# Mutations in a nanobody designed against a Balneolales protein

The target was a regulator of ribonuclease activity B domain-containing protein from Balneolales.

Target sequence: MKAINDKGFYPDFGYRPAEPERPIVFYIELYEESSAYYLAARLQKEHWEVNVMPAGSCWILLAHALASPDQQTISDLCDYLSDLSEFYGGSFKRWELNSLS

Starting nanobody, numbered sequentially along the chain: QVQLVESGGGLVRPGGSLRLSCAASGSIIFILLMGWYRQAPGKQRELVARIYDDGTTKYADSVKGRFTISRDNAKNAVYLQMNSLKPEDTAVYYCNALIYGGAWEAYWGQGTQVTVSS

Predicted complex (target, then binder):
Amino acid sequence: MKAINDKGFYPDFGYRPAEPERPIVFYIELYEESSAYYLAARLQKEHWEVNVMPAGSCWILLAHALASPDQQTISDLCDYLSDLSEFYGGSFKRWELNSLS
Amino acid sequence: QVQLVESGGGLVRPGGSLRLSCAASGSIIFILLMGWYRQAPGKQRELVARIYDDGTTKYADSVKGRFTISRDNAKNAVYLQMNSLKPEDTAVYYCNALIYGGAWEAYWGQGTQVTVSS
């Protein structure tokens, strides 16, 4: 899995006109199963769709949300998920825009 | 529709204090975070302070110990107490909020000028 926490996948869109909301998926790695499910429960209460899957010696949490794809929205979401992941003993890895379908 | 309204900027001497306020109004389901950014002429906009819905805070290193962010969830408001102001703090200060209203979206206030000069 590609771990991208920097400017490359943080929204470096420059100035952009308003765009329709897009599905976005965020990838979080956790090192204990209980941490993954506690974080998942927390996020589900905050309007996220969440999946947790084992990945060798860790757990991957996928957080799905509908969001404006502008730079500040993505940056704020990434910063929040990074801070929250650290609190639960994990690490924010990356995000992707999903196609609308 | 969401609107952020800032107040509290002004002119102050070095060592002085100001308190900024920002309130969100409109169609709001949940405010995940509120915060303050600032932009000085010729510089990039930078984070000053941020507070999450659970009260957790973050500060830029340059303002730690001098600035305090707080939040009133009942009023959908955020405050920035700025103490021991320095000329380097001179900037336009922008309120921002990340709000869920069916999708996540960041909002900005119009900005308020803070000028610190001797």

All structures and binding outcomes here were computational predictions, and none came from an assay.

## Tryptophan in place of Tyr52

This CDR2 mutation gave a poorer predicted binder than the starting sequence, which remained the parent. Tyr52 had packed against target Tyr80 and Asp83 and hydrogen-bonded to the latter. Tryptophan kept only the Tyr80 contact, suggesting that the tyrosine hydroxyl suited the acidic neighbour better.

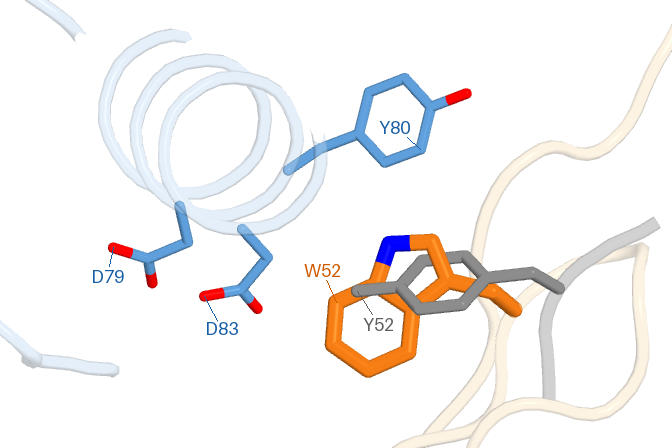
Tryptophan in place of Tyr52 near target Asp79, Tyr80 and Asp83, with the old side chain gray, the new one orange and target residues blue. These views use one predicted model apiece and draw its polar contacts as dashes; the description keeps to bonds found in a majority of the models.

## Arginine in place of Glu105

With this CDR3 mutation, the design was a better predicted binder and became the parent sequence. Glutamate had only rested against target Ser68. Arginine added a hydrogen bond to that serine and a salt bridge to target Glu21, so positive charge probably complemented this acidic loop.

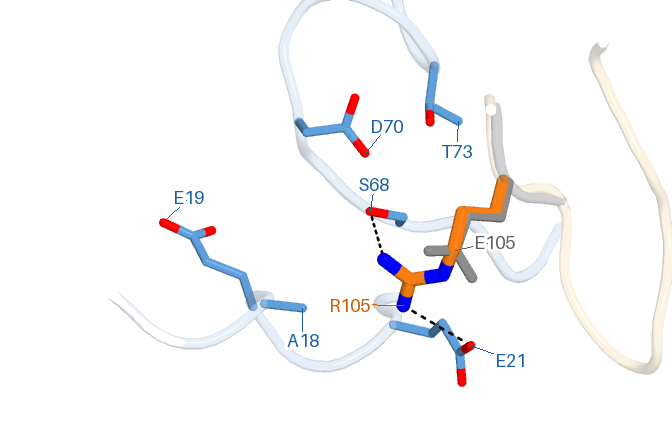
Arginine in place of Glu105 near target Glu19, Glu21 and Ser68.

## Lysine in place of Ile29

The CDR1 mutation left an essentially unchanged predicted binder and was not kept. Isoleucine had only grazed target His47, and lysine found no lasting partner, consistent with a peripheral position.

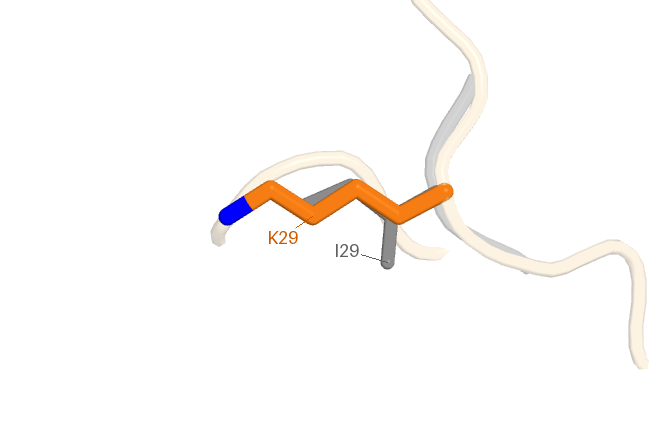
Lysine in place of Ile29, with the old binder overlaid on the new pose and no target residue near enough to draw.

## Leucine in place of Lys58

This CDR2 design was a comparable predicted binder, and the parent sequence stood. Leucine gave up the salt bridge to target Asp83, and binder Tyr52 lost its hydrogen bond to the same residue. Both appeared dispensable, so that hydrogen bond alone may not explain the earlier result with Trp52.

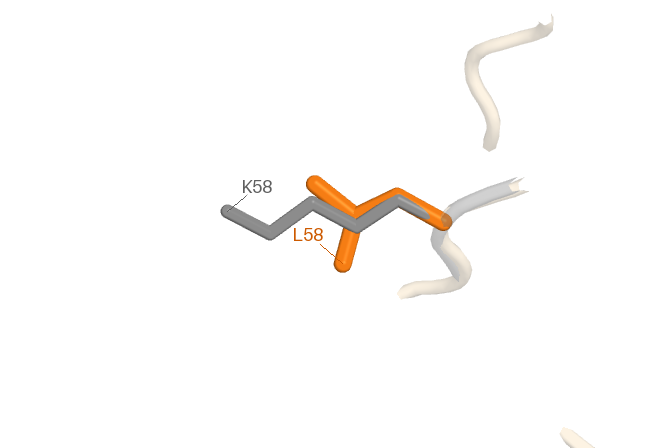
Leucine in place of Lys58, with the old binder superposed on the new pose and no target residue within drawing range.

## Phenylalanine in place of Leu32 and serine in place of Ala103

Together, these CDR1 and CDR3 mutations made a much poorer predicted binder and were discarded. Position 32 still lay against target Tyr80, and position 103 against target Glu21 and Leu66. The contacts did not explain the decline.

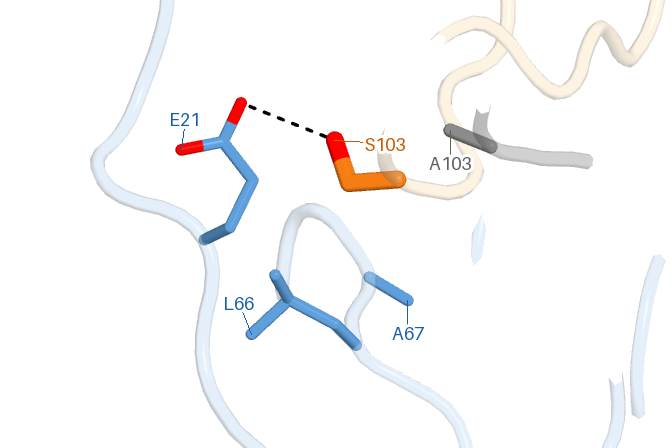
Serine in place of Ala103 beside target Glu21, Leu66 and Ala67.

## Arginine in place of Lys58 and leucine in place of Ala103

Neither a better nor a poorer predicted binder resulted, and the parent sequence was retained. Arginine preserved the salt bridge to target Asp83. The larger leucine extended its packing to target Ala67 and Ser68, but binder Arg105 lost its hydrogen bond to Ser68, possibly offsetting the gain.

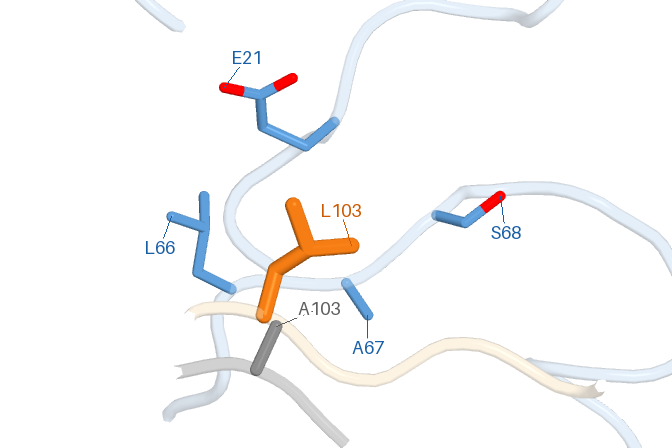
Leucine in place of Ala103 beside target Glu21, Leu66, Ala67 and Ser68.

## Isoleucine in place of Gly102 and serine in place of Trp104

A far poorer predicted binder came from this CDR3 pair, which was dropped. Isoleucine, like glycine, hardly reached target Leu66. Serine kept the backbone hydrogen bonds to target Leu66 and Ser68 but lost tryptophan's packing against target Leu77, and the pose shifted. Lost hydrophobic bulk was a plausible cause, although replacing glycine could also have strained the loop.

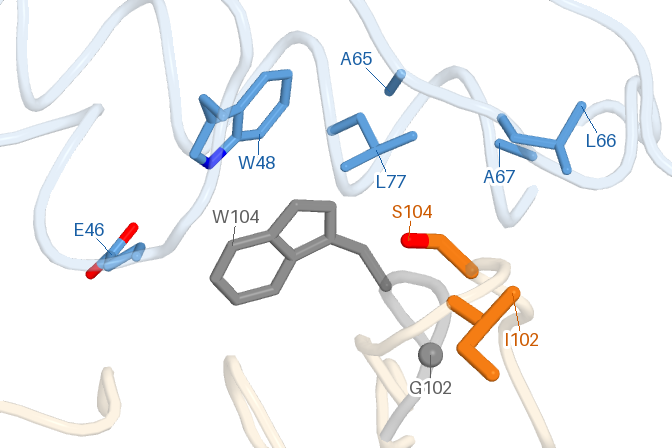
Serine in place of Trp104 and isoleucine in place of Gly102, with target Trp48, Leu66, Ala67 and Leu77.

## Isoleucine in place of Leu32 and phenylalanine in place of Leu33

The CDR1 double mutant was a poorer predicted binder and was set aside. Isoleucine still met target Tyr80, while phenylalanine pressed on target Asp76, which Leu33 had only brushed. Binder Tyr37 lost its hydrogen bond to target Gln72, and binder Arg50 its salt bridge to target Asp79. The altered shapes may have disturbed these polar contacts.

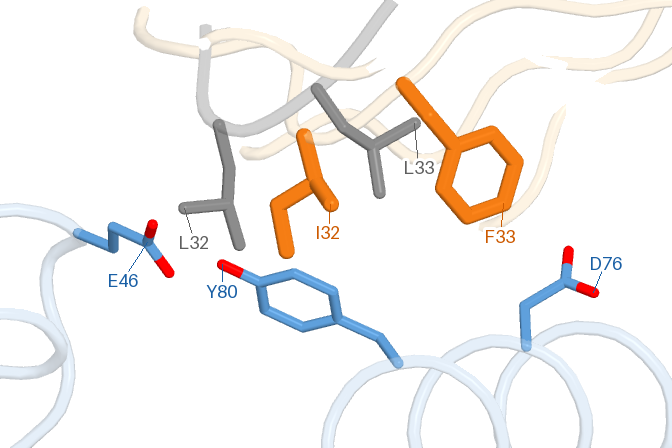
Isoleucine in place of Leu32 and phenylalanine in place of Leu33 near target Glu46, Asp76 and Tyr80.

## Asparagine in place of both Tyr100 and Arg105

These CDR3 mutations produced a better predicted binder, the next parent sequence. Asn100 largely gave up tyrosine's packing against target His47. Asn105 traded the Glu21 salt bridge for a hydrogen bond and lost contact with target Ser68. The pose shifted, bringing binder Ile29 against His47 and binder Trp104 against target Trp48. This repacking may have outweighed the losses, but neither mutation could be credited alone.

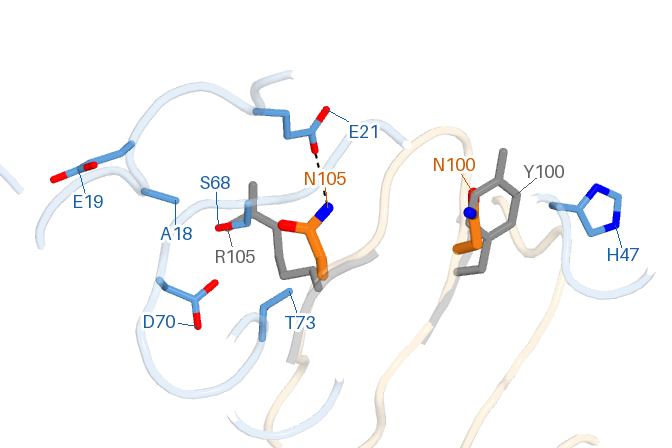
Asparagine in place of Tyr100 and Arg105, with target Glu21, His47 and Ser68.

## Phenylalanine in place of Trp104

This single CDR3 mutation yielded a much poorer predicted binder and was rejected. The smaller ring still touched target Trp48 and Leu77 but exchanged target Ala67 for Ala65. The backbone hydrogen bond to target Ser68 disappeared as the pose moved. Tryptophan's larger ring probably both filled this hydrophobic site and held the backbone in position.

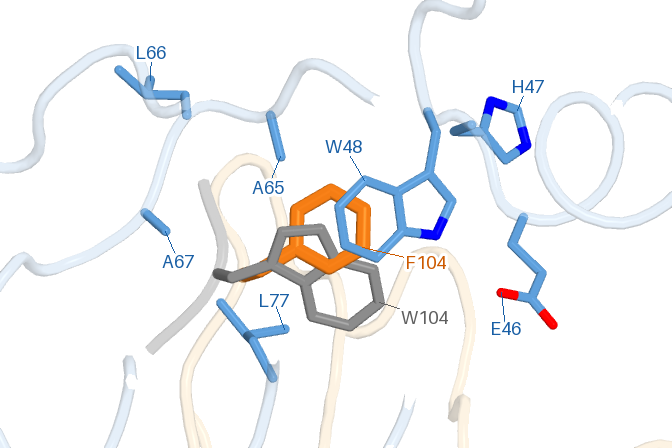
Phenylalanine in place of Trp104 among target Trp48, Ala65, Leu66, Ala67 and Leu77.

## Arginine in place of Asn105 and asparagine in place of Ala106

The design carrying both CDR3 mutations was a better predicted binder and replaced the parent sequence. In a shifted pose, arginine restored the salt bridge to target Glu21 and the contacts with target Ser68. Asn106 kept alanine's packing on target Gln72 and backbone hydrogen bond to target Thr73, while its amide added hydrogen bonds to Thr73 and target Asp76. Either set of polar contacts could have contributed.

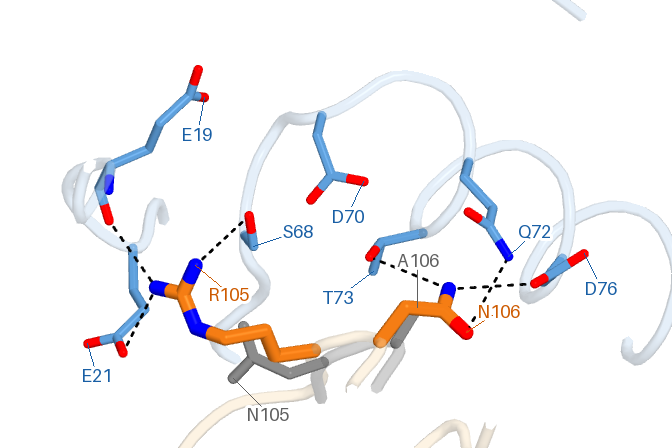
Arginine in place of Asn105 and asparagine in place of Ala106, with target Glu21, Ser68, Gln72, Thr73 and Asp76.

## Phenylalanine in place of Leu32

On its own, this CDR1 mutation made a far poorer predicted binder and was not adopted. Phenylalanine packed on target Tyr80 as leucine had, but binder Tyr52 lost its contact with that residue, perhaps crowded out. Phe32 might therefore also have accounted for the earlier decline alongside Ser103.

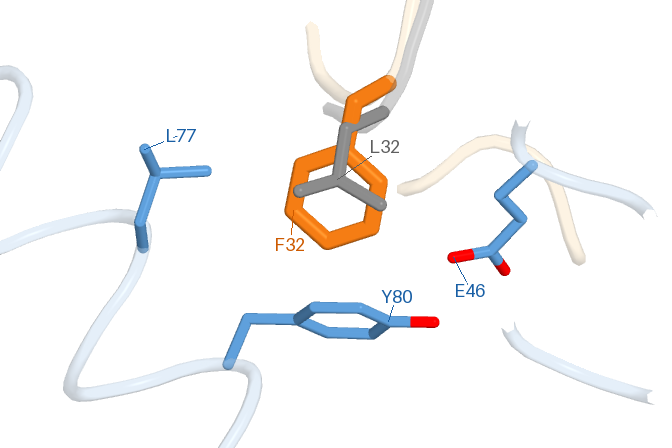
Phenylalanine in place of Leu32 near target Glu46, Leu77 and Tyr80.

## Leucine in place of Ala103 and aspartate in place of Asn106

This CDR3 combination was a poorer predicted binder, leaving the parent sequence unchanged. Leucine again reached target Ala67 and Ser68. Aspartate put a negative charge beside target Asp76, where asparagine had made a hydrogen bond. The pose shifted, and binder Arg105 lost its salt bridge to target Glu21 and hydrogen bond to Ser68. Since Leu103 had been tolerated in an earlier pairing, charge repulsion was the likelier cause.

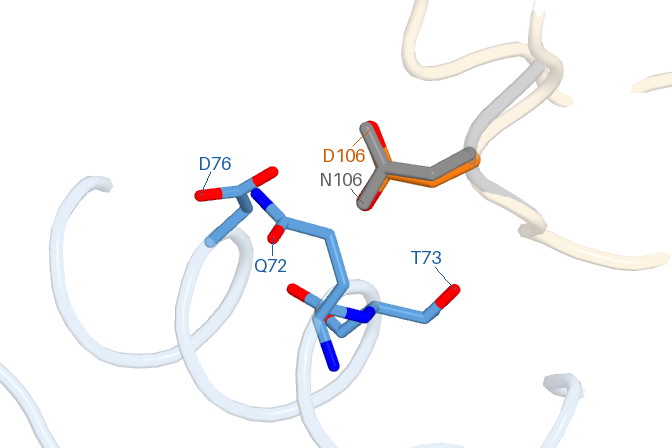
Aspartate in place of Asn106 beside target Gln72, Thr73 and Asp76.

## Tyrosine in place of Trp104 and alanine in place of Asn106

The two CDR3 mutations gave a much poorer predicted binder and were not carried forward. In a shifted pose, tyrosine retained tryptophan's contacts, touched target Ala65 and hydrogen-bonded to the backbone of target Glu46. Alanine lost the side-chain hydrogen bonds to target Thr73 and Asp76. Those losses and the smaller ring may both have mattered.

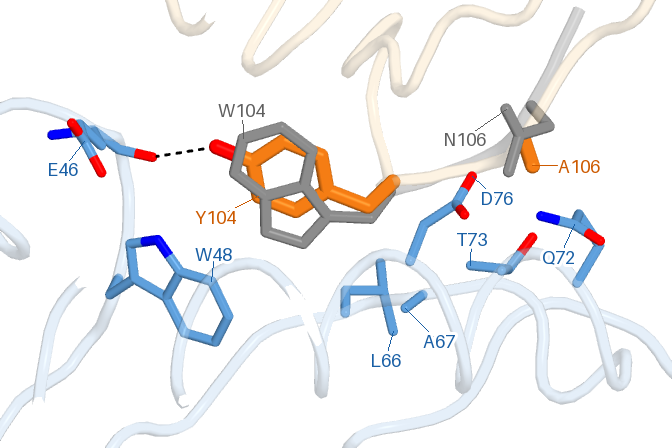
Tyrosine in place of Trp104 and alanine in place of Asn106, with target Glu46, Trp48, Thr73 and Asp76.

## Valine in place of Leu32 and histidine in place of Asn106

The result was a far poorer predicted binder, and the parent sequence stayed. In CDR1, valine still touched target Tyr80, although binder Tyr52 no longer did. In CDR3, histidine kept a hydrogen bond to target Asp76 but lost both to target Thr73, and the pose moved. Valine may have been too short, or histidine too bulky.

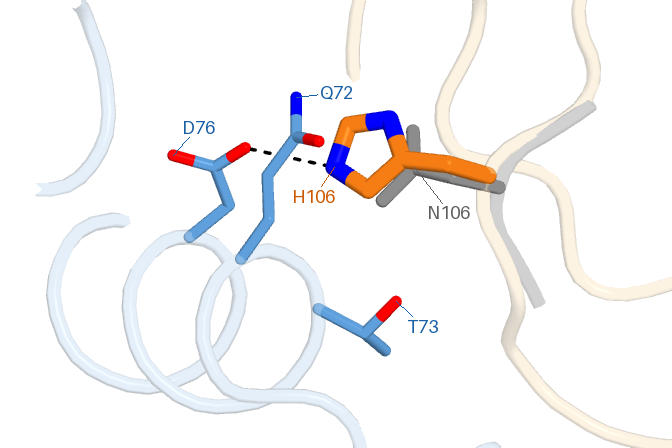
Histidine in place of Asn106 beside target Gln72, Thr73 and Asp76.

## Asparagine in place of Leu98 and alanine in place of Asn100

These CDR3 mutations led to a much poorer predicted binder and were discarded. No reliable pose emerged, so new contacts could not be assigned. Leu98 had packed against target Asp76 and Leu77, whereas Asn100 had only skimmed target His47, making loss of the hydrophobic leucine the more plausible explanation.

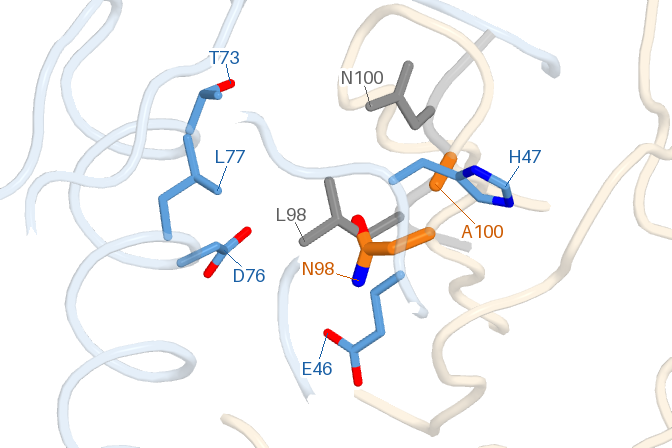
Asparagine in place of Leu98 and alanine in place of Asn100, with target His47, Asp76 and Leu77.

## The final design and the target's preferences

The best design carried asparagine in place of Tyr100, arginine in place of Glu105 and asparagine in place of Ala106. It was a far better predicted binder than the starting nanobody, with a confidently modelled interface.

Final sequence: QVQLVESGGGLVRPGGSLRLSCAASGSIIFILLMGWYRQAPGKQRELVARIYDDGTTKYADSVKGRFTISRDNAKNAVYLQMNSLKPEDTAVYYCNALINGGAWRNYWGQGTQVTVSS

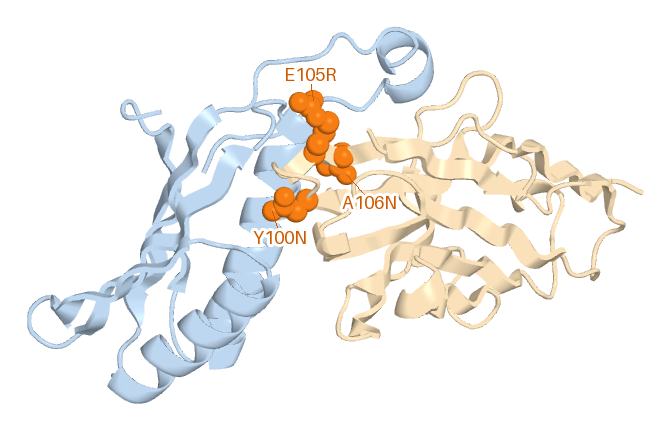
The final complex, with the target pale blue, the binder pale orange and side chains that differ from the start as orange spheres.

The predictions favored an interface centred on CDR3. Binder Trp104 supplied a large ring against target Trp48, Ala67 and Leu77 while pairing with the backbone of target Leu66 and Ser68, and binder Leu98 added hydrophobic packing on Leu77. The preferred polar partners were arginine at binder position 105 for target Glu21 and Ser68, and a neutral amide at 106 for target Thr73 and Asp76. Outside CDR3, binder Leu32 and Tyr52 were favored against target Tyr80, while binder positions 29 and 58 tolerated the changes tried.

The predictions argued against smaller side chains at binder position 104, phenylalanine at 32 and tryptophan at 52. Less certainly, because the evidence came from paired mutations, they also disfavored a polar residue at 98 and a negative charge facing target Asp76.